# Nanobody substitutions at the surface of Buchnera aphidicola CyaY

The target is the iron donor protein CyaY of Buchnera aphidicola, a bacterial member of the frataxin family.

Target sequence: MQMDNNQYHQLVDHVMLQIQNYLDFYINSHEIDCEIKYNMLIIEFKNKNQIIINKQEFLQEIWMATKDTGYHFQYKNQNWICKRTDINFWTIISQCCFLECNVPFYFNQKK

The binder is a 113-residue nanobody (VHH).

Starting sequence: QVQLVESGGGLVQPGRSLRLSCAASGYSFGGLMMAWYRQAPGKQRELVASITSSGRTKYADSVKGRFTISRDNGKNTVYLQMNSLKPEDTAVYYCNVLFEEYWGQGTQVTVSS

Modelled complex:
């Protein structure tokens, strides 16, 4: 599998837009701030904890940093998959958001 | 091949205790939030407790103060200590990575007088 740089950025920009659009639903009720800076998406929760999602163009990965640990994702079979755990990106970000907000987030809605 | 295997269920009298275990094979729990769920006959599966990789925990109101979730990252194992069991706790208990949709066989807990 090969992605050129444009394909990589399109895929990751789509992921970041999905997160931002979903969280806009919750901004007023949960005081979540979501901001894109310099190829990073920063989610800041009411308790001031953050989730930081970085593009890693050289590796063609998504990196996610949380208070508890960091995660690295590769694009496999049309999904972003954590290299360490083989778990889908959307599950992991849902876990991390649930921890900070006490509300289950279903970024990847039930199908 | 990755598997989560629940164990430790059984038949116990009200007021007694059980300790459930959940072990992974071919799977690292490091970095993942793990959870216990339960499902009684004819009811929807419900989240009972969750725990982060760093040990932060959450509990359903119905079990708070009675159940304790814990983890041993070195053994890739998550536990549920269930104290002061009530008949209403009767269910099949499942562990999973929080918000994953894969379900194993679970372990049956039956609390009856």
């Amino acid at each position: 599998m090969q992605m050129d740089n444009n394909q990589y950025h399109q895929l990751v920009d789509h992921v970041m837009l999905q997160i931002q659009n979903y969280l806009d639903f919750y901004i007023n009720s949960h005081e979540i701030d979501c901001e894109i800076k310099y190829n990073m998406l920063i989610i800041e929760f009411k308790n001031k904890n953050q989730i930081i999602i970085n593009k890693q163009e050289f590796l063609q990965e998504i990196w996610m940093a949380t208070k508890d640990t960091g995660y690295h994702f590769q694009y496999k079979n049309q999904n972003w998959i954590c290299k360490r755990t083989d778990i889908n990106f959307w599950t992991i970000i849902s876990q991390c958001c649930f921890l900070e907000c006490n509300v289950p987030f279903y970024f990847n809605q039930k199908k | 091949q990755v598997q989560l295997v629940e164990s430790g269920g059984g038949l116990v009298q009200p007021g007694r205790s059980l300790r459930l275990s959940c072990a992974a094979s071919g799977y690292s729990f490091g970095g993942l939030m793990m959870a216990w769920y339960r499902q009684a006959p004819g009811k929807q599966r419900e989240l009972v407790a969750s725990i982060t990789s760093s040990g932060r925990t959450k509990y359903a109101d119905s079990v708070k103060g009675r159940f304790t979730i814990s983890r041993d990252n070195g053994k890739n194992t998550v536990y549920l200590q269930m104290n002061s069991l009530k008949p209403e706790d009767t269910a099949v208990y499942y562990c999973n990575v929080l918000f994953e949709e894969y379900w194993g066989q679970g372990t049956q807990v039956t609390v009856s007088s």

The site on CyaY spans helical residues from Thr91 to Glu100, the strand residue Tyr71, and loop residues including Lys67 to Thr69, Arg84 to Ile87, Tyr106 and Lys111. Numbering is sequential along each chain and follows no antibody scheme.

All structures here are computed, so every effect on binding is a prediction, not a measurement. Each mutant is made from and compared with the reference, the best design so far. The first reference is the starting nanobody, which has no reliable pose on CyaY.

## p.Gly31Ile and p.Ser54Gly

The mutant with p.Gly31Ile and p.Ser54Gly ranks about level with the reference and is not kept. It adds a branched hydrophobic side chain to CDR1 and removes a hydroxyl from CDR2. Neither design docks convincingly, so there are no contacts to compare.

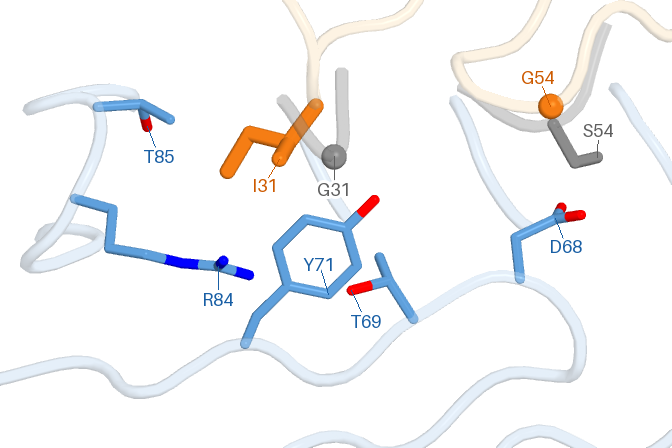
Binder p.Gly31Ile and p.Ser54Gly with target Asp68, Tyr71, Arg84 and Thr85; in close-ups, old side chains are gray, new ones orange and target residues blue. Only one of the repeated predictions is pictured each time, with dashes for its possible hydrogen bonds; the text goes by what most predictions agree on, which may be fewer bonds.

## p.Leu98Phe and p.Phe99Trp

Combining p.Leu98Phe with p.Phe99Trp gives a mutant that ranks lower. Both substitutions enlarge hydrophobic side chains in CDR3, but the pose remains uncertain and offers no explanation for the decline.

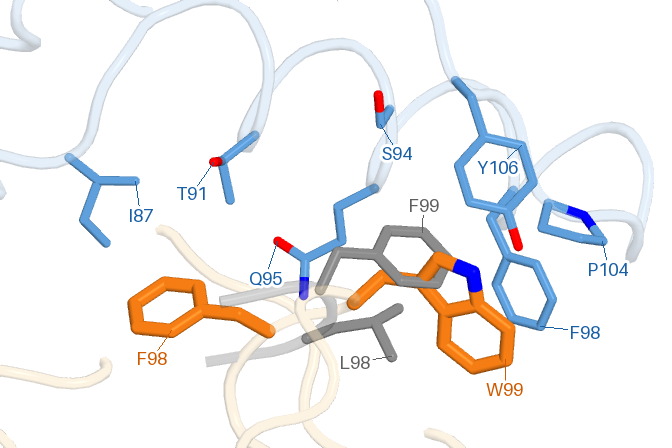
Binder p.Leu98Phe and p.Phe99Trp with target Ser94, Gln95, Phe98 and Tyr106.

## p.Ser50Phe and p.Phe99Ser

The pair p.Ser50Phe and p.Phe99Ser ranks below the reference. CDR2 gains an aromatic ring while CDR3 gives one up for a small polar group. No dependable pose emerges, and the two effects cannot be separated.

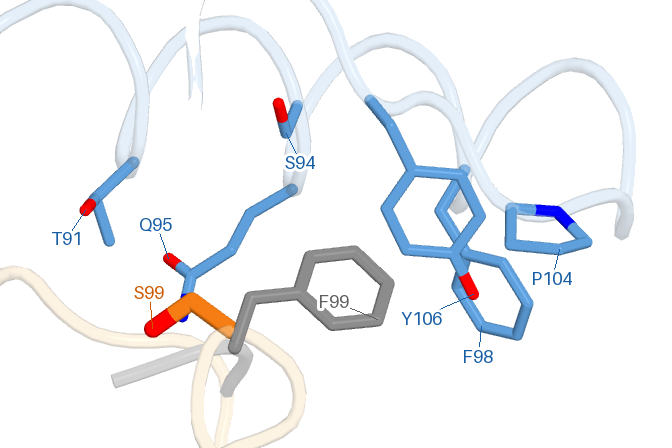
Binder p.Phe99Ser with target Ser94, Gln95, Phe98 and Tyr106.

## p.Arg56Val and p.Glu100Thr

With p.Arg56Val and p.Glu100Thr, the nanobody ranks lower. Short, neutral side chains replace a positive charge in CDR2 and a negative one in CDR3. The placement on CyaY is unresolved, so no particular lost interaction can be blamed.

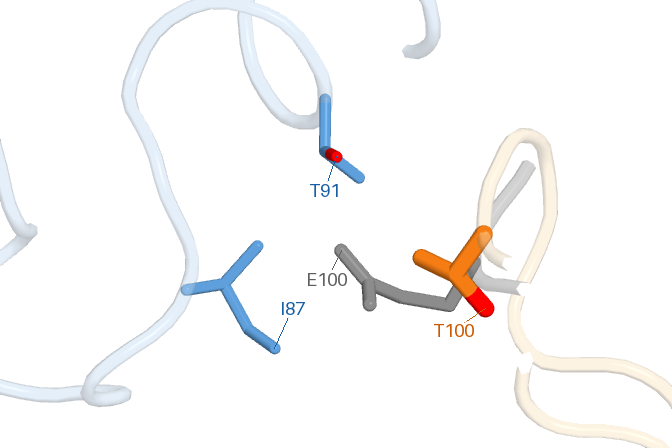
Binder p.Glu100Thr with target Ile87 and Thr91.

## p.Leu98Asn

The single substitution p.Leu98Asn lowers the rank. An amide replaces a hydrocarbon side chain of similar size in CDR3. This may reflect a preference for nonpolar character here, although neither design has a pose firm enough to show why.

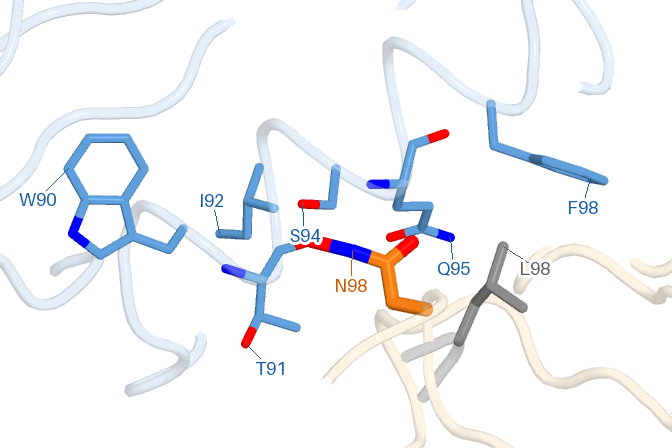
Binder p.Leu98Asn with target Thr91, Ser94, Gln95 and Phe98.

## p.Met33Tyr and p.Phe99Trp

The mutant carrying p.Met33Tyr and p.Phe99Trp ranks lower. Flexible methionine in CDR1 becomes a rigid aromatic residue, and the CDR3 ring grows, without yielding a credible pose. Both mutants containing Trp99 have fallen behind, but each carries a second substitution.

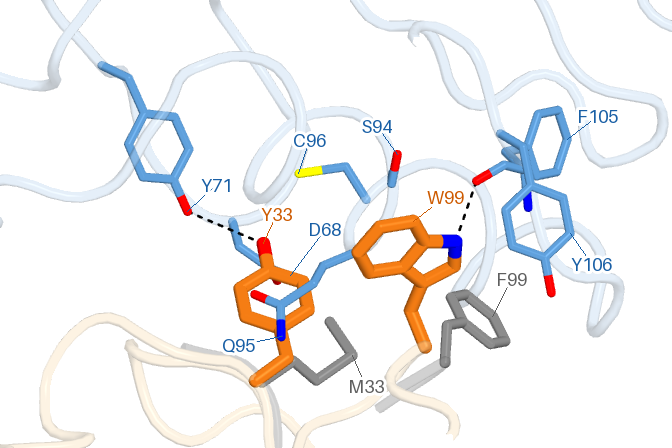
Binder p.Met33Tyr and p.Phe99Trp with target Tyr71, Gln95 and Tyr106, the old binder overlaid on the new pose.

## p.Phe29Ile and p.Gly31Ile

Together, p.Phe29Ile and p.Gly31Ile rank higher, and this mutant becomes the reference. The nanobody now adopts a well-defined pose. In CDR1, Ile31 lies against target Tyr71, Arg84 and Thr85, whose ring and aliphatic portions suit a hydrophobic side chain that glycine cannot supply. Binder Ile29 makes no consistent contact with CyaY.

Ile31 brought no gain when paired with Gly54, so Ile29 may contribute indirectly, perhaps by shaping the loop. Neither substitution is tested alone, and the credit goes to the pair.

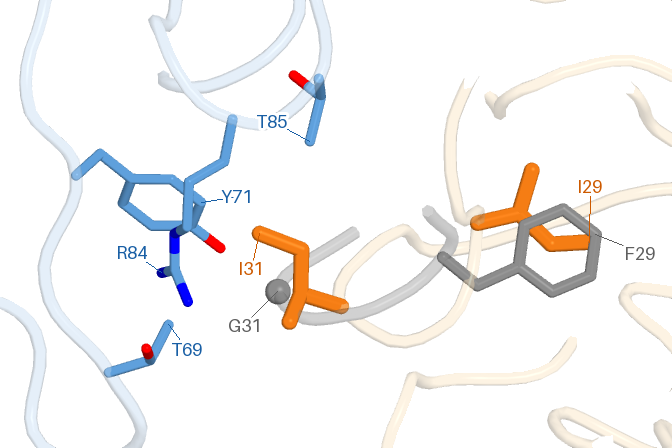
Binder p.Phe29Ile and p.Gly31Ile with target Tyr71, Arg84 and Thr85.

## p.Leu32Met and p.Val97Tyr

Adding p.Leu32Met and p.Val97Tyr produces a lower-ranking mutant. In the reference, CDR1 Leu32 rests on target Thr85 and Ile87, while CDR3 Val97 only grazes target Thr91 and Gln95. The mutant loses the defined pose. Methionine may fit the nonpolar patch less snugly, or tyrosine may be too bulky to stand in for valine.

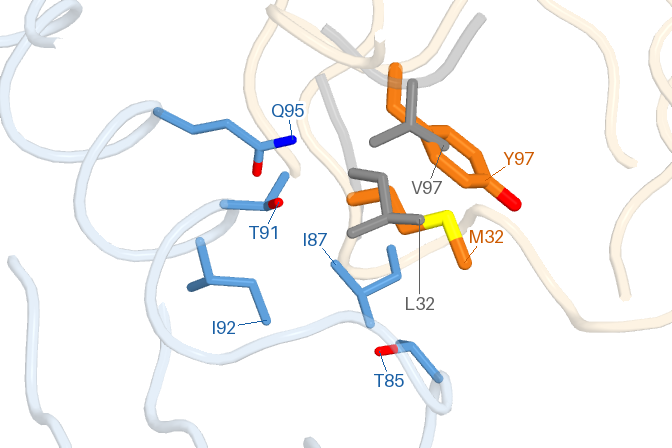
Binder p.Leu32Met and p.Val97Tyr with target Thr85, Ile87, Thr91 and Gln95.

## p.Met33His and p.Leu98Ile

The rank drops with p.Met33His and p.Leu98Ile. In the reference, both binder residues hydrogen-bond through the backbone to target Gln95. Met33 also lies along target Gln95, Phe98 and Leu99, and Leu98 meets target Phe98. The mutant no longer docks reliably. A polar histidine may suit this largely hydrophobic helix face poorly, and isoleucine's branch near the backbone could disturb the hydrogen bond.

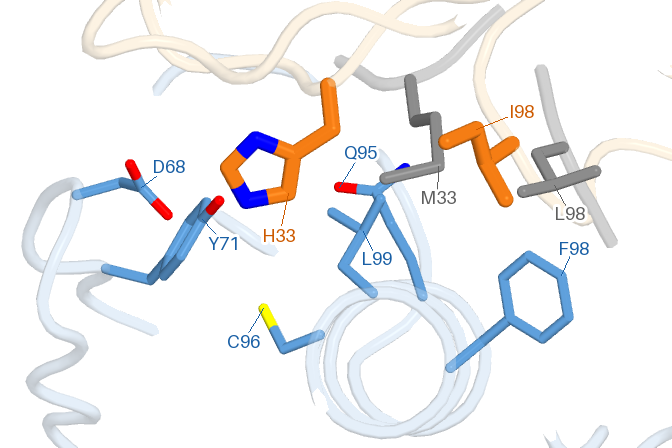
Binder p.Met33His and p.Leu98Ile with target Gln95, Phe98 and Leu99.

## p.Phe99Ile

On its own, p.Phe99Ile ranks lower. The reference's CDR3 Phe99 sits against target Ser94, Gln95, Phe98 and Pro104, and with isoleucine the pose becomes uncertain. A compact, branched side chain probably cannot cover this surface as a flat ring does.

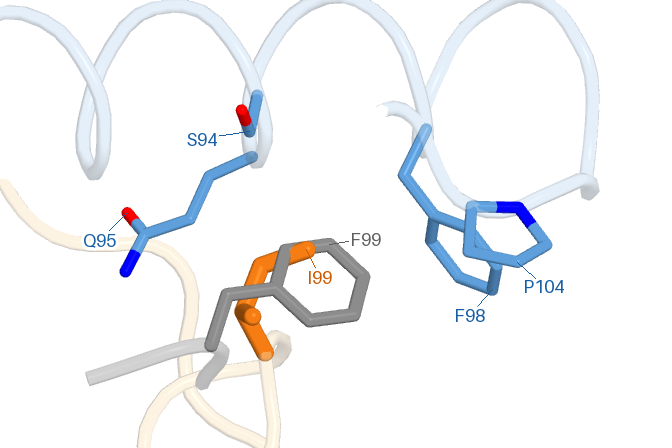
Binder p.Phe99Ile with target Ser94, Gln95, Phe98 and Pro104.

## p.Phe99Met

The p.Phe99Met mutant ranks below the reference. Methionine is longer and more adaptable than isoleucine, yet it too fails to hold the pose in which phenylalanine meets the target helix and Pro104. Hydrophobicity alone appears insufficient. Together with the serine and tryptophan pairs, this suggests a preference for phenylalanine's particular size and shape.

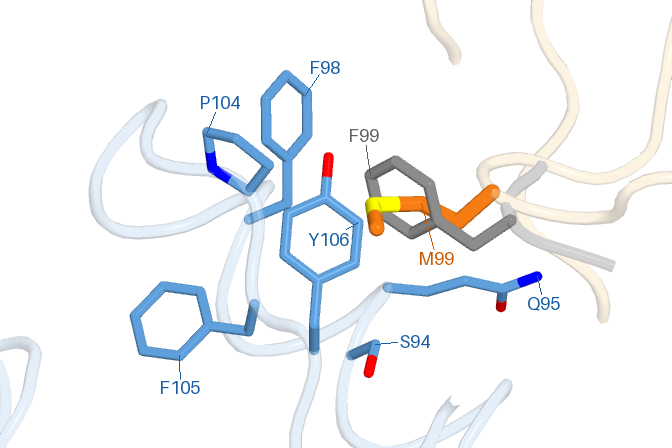
Binder p.Phe99Met with target Ser94, Gln95, Phe98 and Pro104.

## p.Leu32Met and p.Glu100Pro

Pairing p.Leu32Met with p.Glu100Pro ranks far lower. In the reference, Leu32 covers target Thr85 and Ile87, and CDR3 Glu100 both touches and hydrogen-bonds to target Thr91. The mutant has no settled pose. Proline removes the carboxylate and constrains the backbone, which may explain why this decline exceeds that of the other Met32 mutant, though its effect is not isolated.

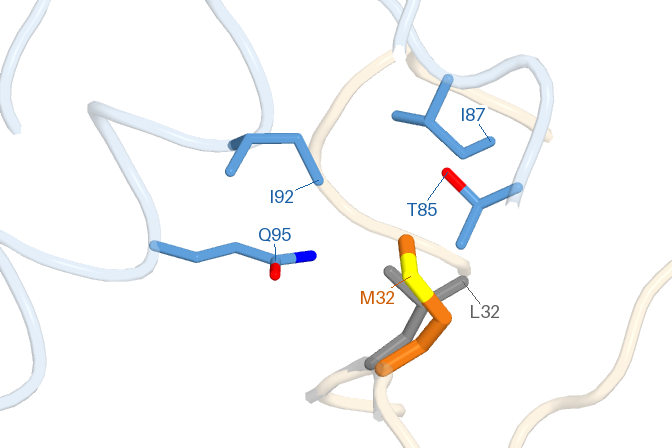
Binder p.Leu32Met with target Thr85 and Ile87, the mutant overlaid on the reference pose.

## p.Leu98Gly

A lower rank follows from p.Leu98Gly. Glycine could in principle keep the backbone hydrogen bond to target Gln95, but it has no side chain to meet target Phe98, and the pose becomes unreliable. Mutants with asparagine, isoleucine or phenylalanine here also rank lower, the latter two in pairs, so leucine's shape seems to matter along with its hydrophobicity.

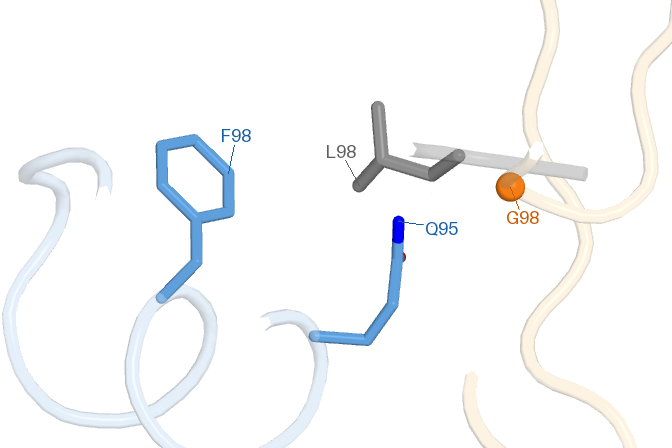
Binder p.Leu98Gly with target Gln95 and Phe98.

## p.Thr52Gly

With p.Thr52Gly, the mutant ranks far higher and becomes the reference. CDR2 Thr52 lay against target Leu99, whereas Gly52 has no lasting contact with CyaY. The gains appear elsewhere: binder Lys58 hydrogen-bonds to the backbone of target Phe98, binder Phe99 reaches target Tyr106, and binder Glu100 meets target Ile87. Binder Tyr27 loses its packing with target Asp86.

Removing the branched side chain plausibly lets the nanobody settle better against the helix, or frees the CDR2 backbone. A residue that touches the target can evidently still hold a design back.

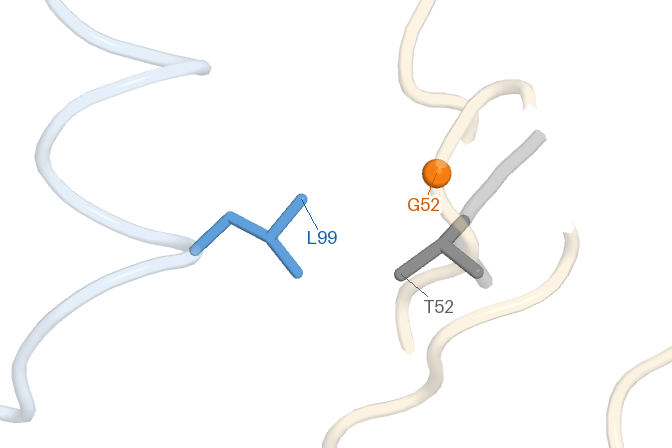
Binder p.Thr52Gly with target Leu99.

## p.Ser54Gly and p.Glu101Asp

The combination of p.Ser54Gly and p.Glu101Asp ranks higher and is carried forward as the reference. CDR2 Ser54 touched and hydrogen-bonded to target Asp68, which Gly54 merely brushes. In CDR3, Glu101 had no stable partner, but Asp101 forms a salt bridge with target Lys111. Binder Tyr27 also regains its packing with target Asp86 and adds a hydrogen bond to it.

The shorter acid may position its charge better, and glycine may let CDR2 relax. Their contributions cannot be separated, but the pair improves the rank despite giving up the bond to Asp68.

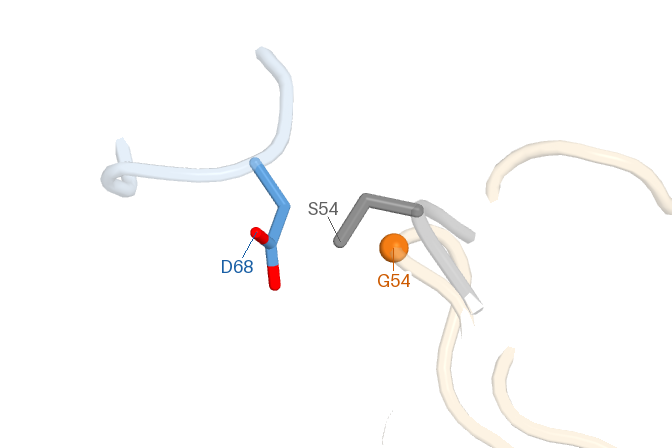
Binder p.Ser54Gly with target Asp68.

## p.Gly54Ile

Introducing p.Gly54Ile lowers the rank, so Gly54 stays. Isoleucine turns the faint contact with target Asp68 into real packing, but it sets a hydrocarbon against a carboxylate. Meanwhile, binder Tyr27 loses its packing and hydrogen bond with target Asp86 and bonds to the backbone of target Thr85 instead. Binder Tyr27 also lacked those Asp86 contacts in the preceding Ser54 reference, so a side chain here may shift the pose slightly.

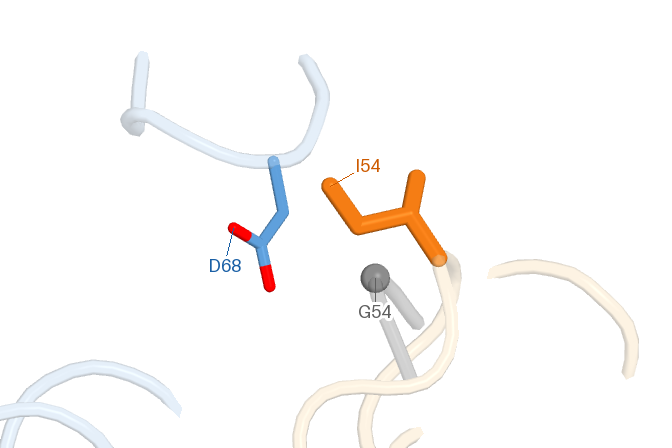
Binder p.Gly54Ile with target Asp68.

## The final design

The best design carries p.Phe29Ile, p.Gly31Ile, p.Thr52Gly, p.Ser54Gly and p.Glu101Asp. It ranks far higher than the starting nanobody, and its interface is predicted with confidence.

Final sequence: QVQLVESGGGLVQPGRSLRLSCAASGYSIGILMMAWYRQAPGKQRELVASIGSGGRTKYADSVKGRFTISRDNGKNTVYLQMNSLKPEDTAVYYCNVLFEDYWGQGTQVTVSS

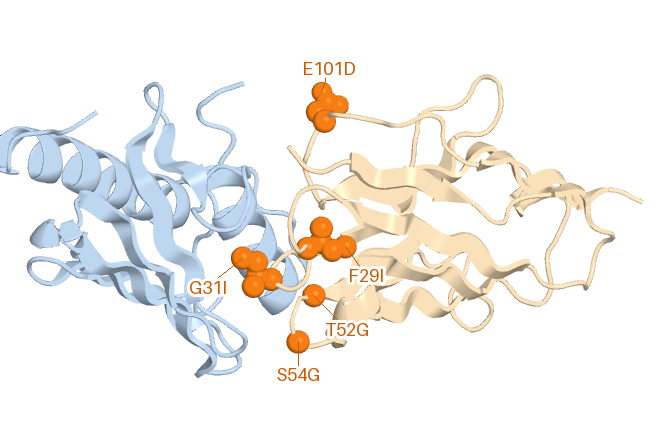
The whole final complex, with the target pale blue, the binder pale orange and side chains that differ from the start as orange spheres.

## What CyaY wants from a binder

The predictions favor hydrophobic coverage of the target helix around Gln95, Phe98 and Leu99. Binder Met33, Leu98 and Phe99 supply it, with framework Leu47 also meeting target Phe98, while Met33 and Leu98 hydrogen-bond through the backbone to target Gln95. Single substitutions give the clearest support for leucine at binder position 98 and phenylalanine at 99.

Beside the helix, the modeled interface uses branched aliphatic residues. Binder Ile31, introduced with Ile29, covers target Tyr71, Arg84 and Thr85, and binder Leu32 and Val97 meet target Ile87.

Polar partners complete the site. Binder Tyr27 hydrogen-bonds to target Asp86, binder Glu100 to target Thr91, and binder Lys58 to the backbone of target Phe98 and Cys101. Binder Asp101 pairs with target Lys111. Binder Arg56 forms salt bridges with target Asp68 and Glu100, although it lies near the like charge of target Lys67. None of these binder residues is tested alone.

In CDR2, the predictions favor glycine at position 52 and, less firmly, at 54. They argue against isoleucine facing target Asp68, against reshaping binder Leu98 or Phe99, and, from paired substitutions only, against replacing binder Leu32, Met33 or Glu100, particularly the combination of Met32 and Pro100.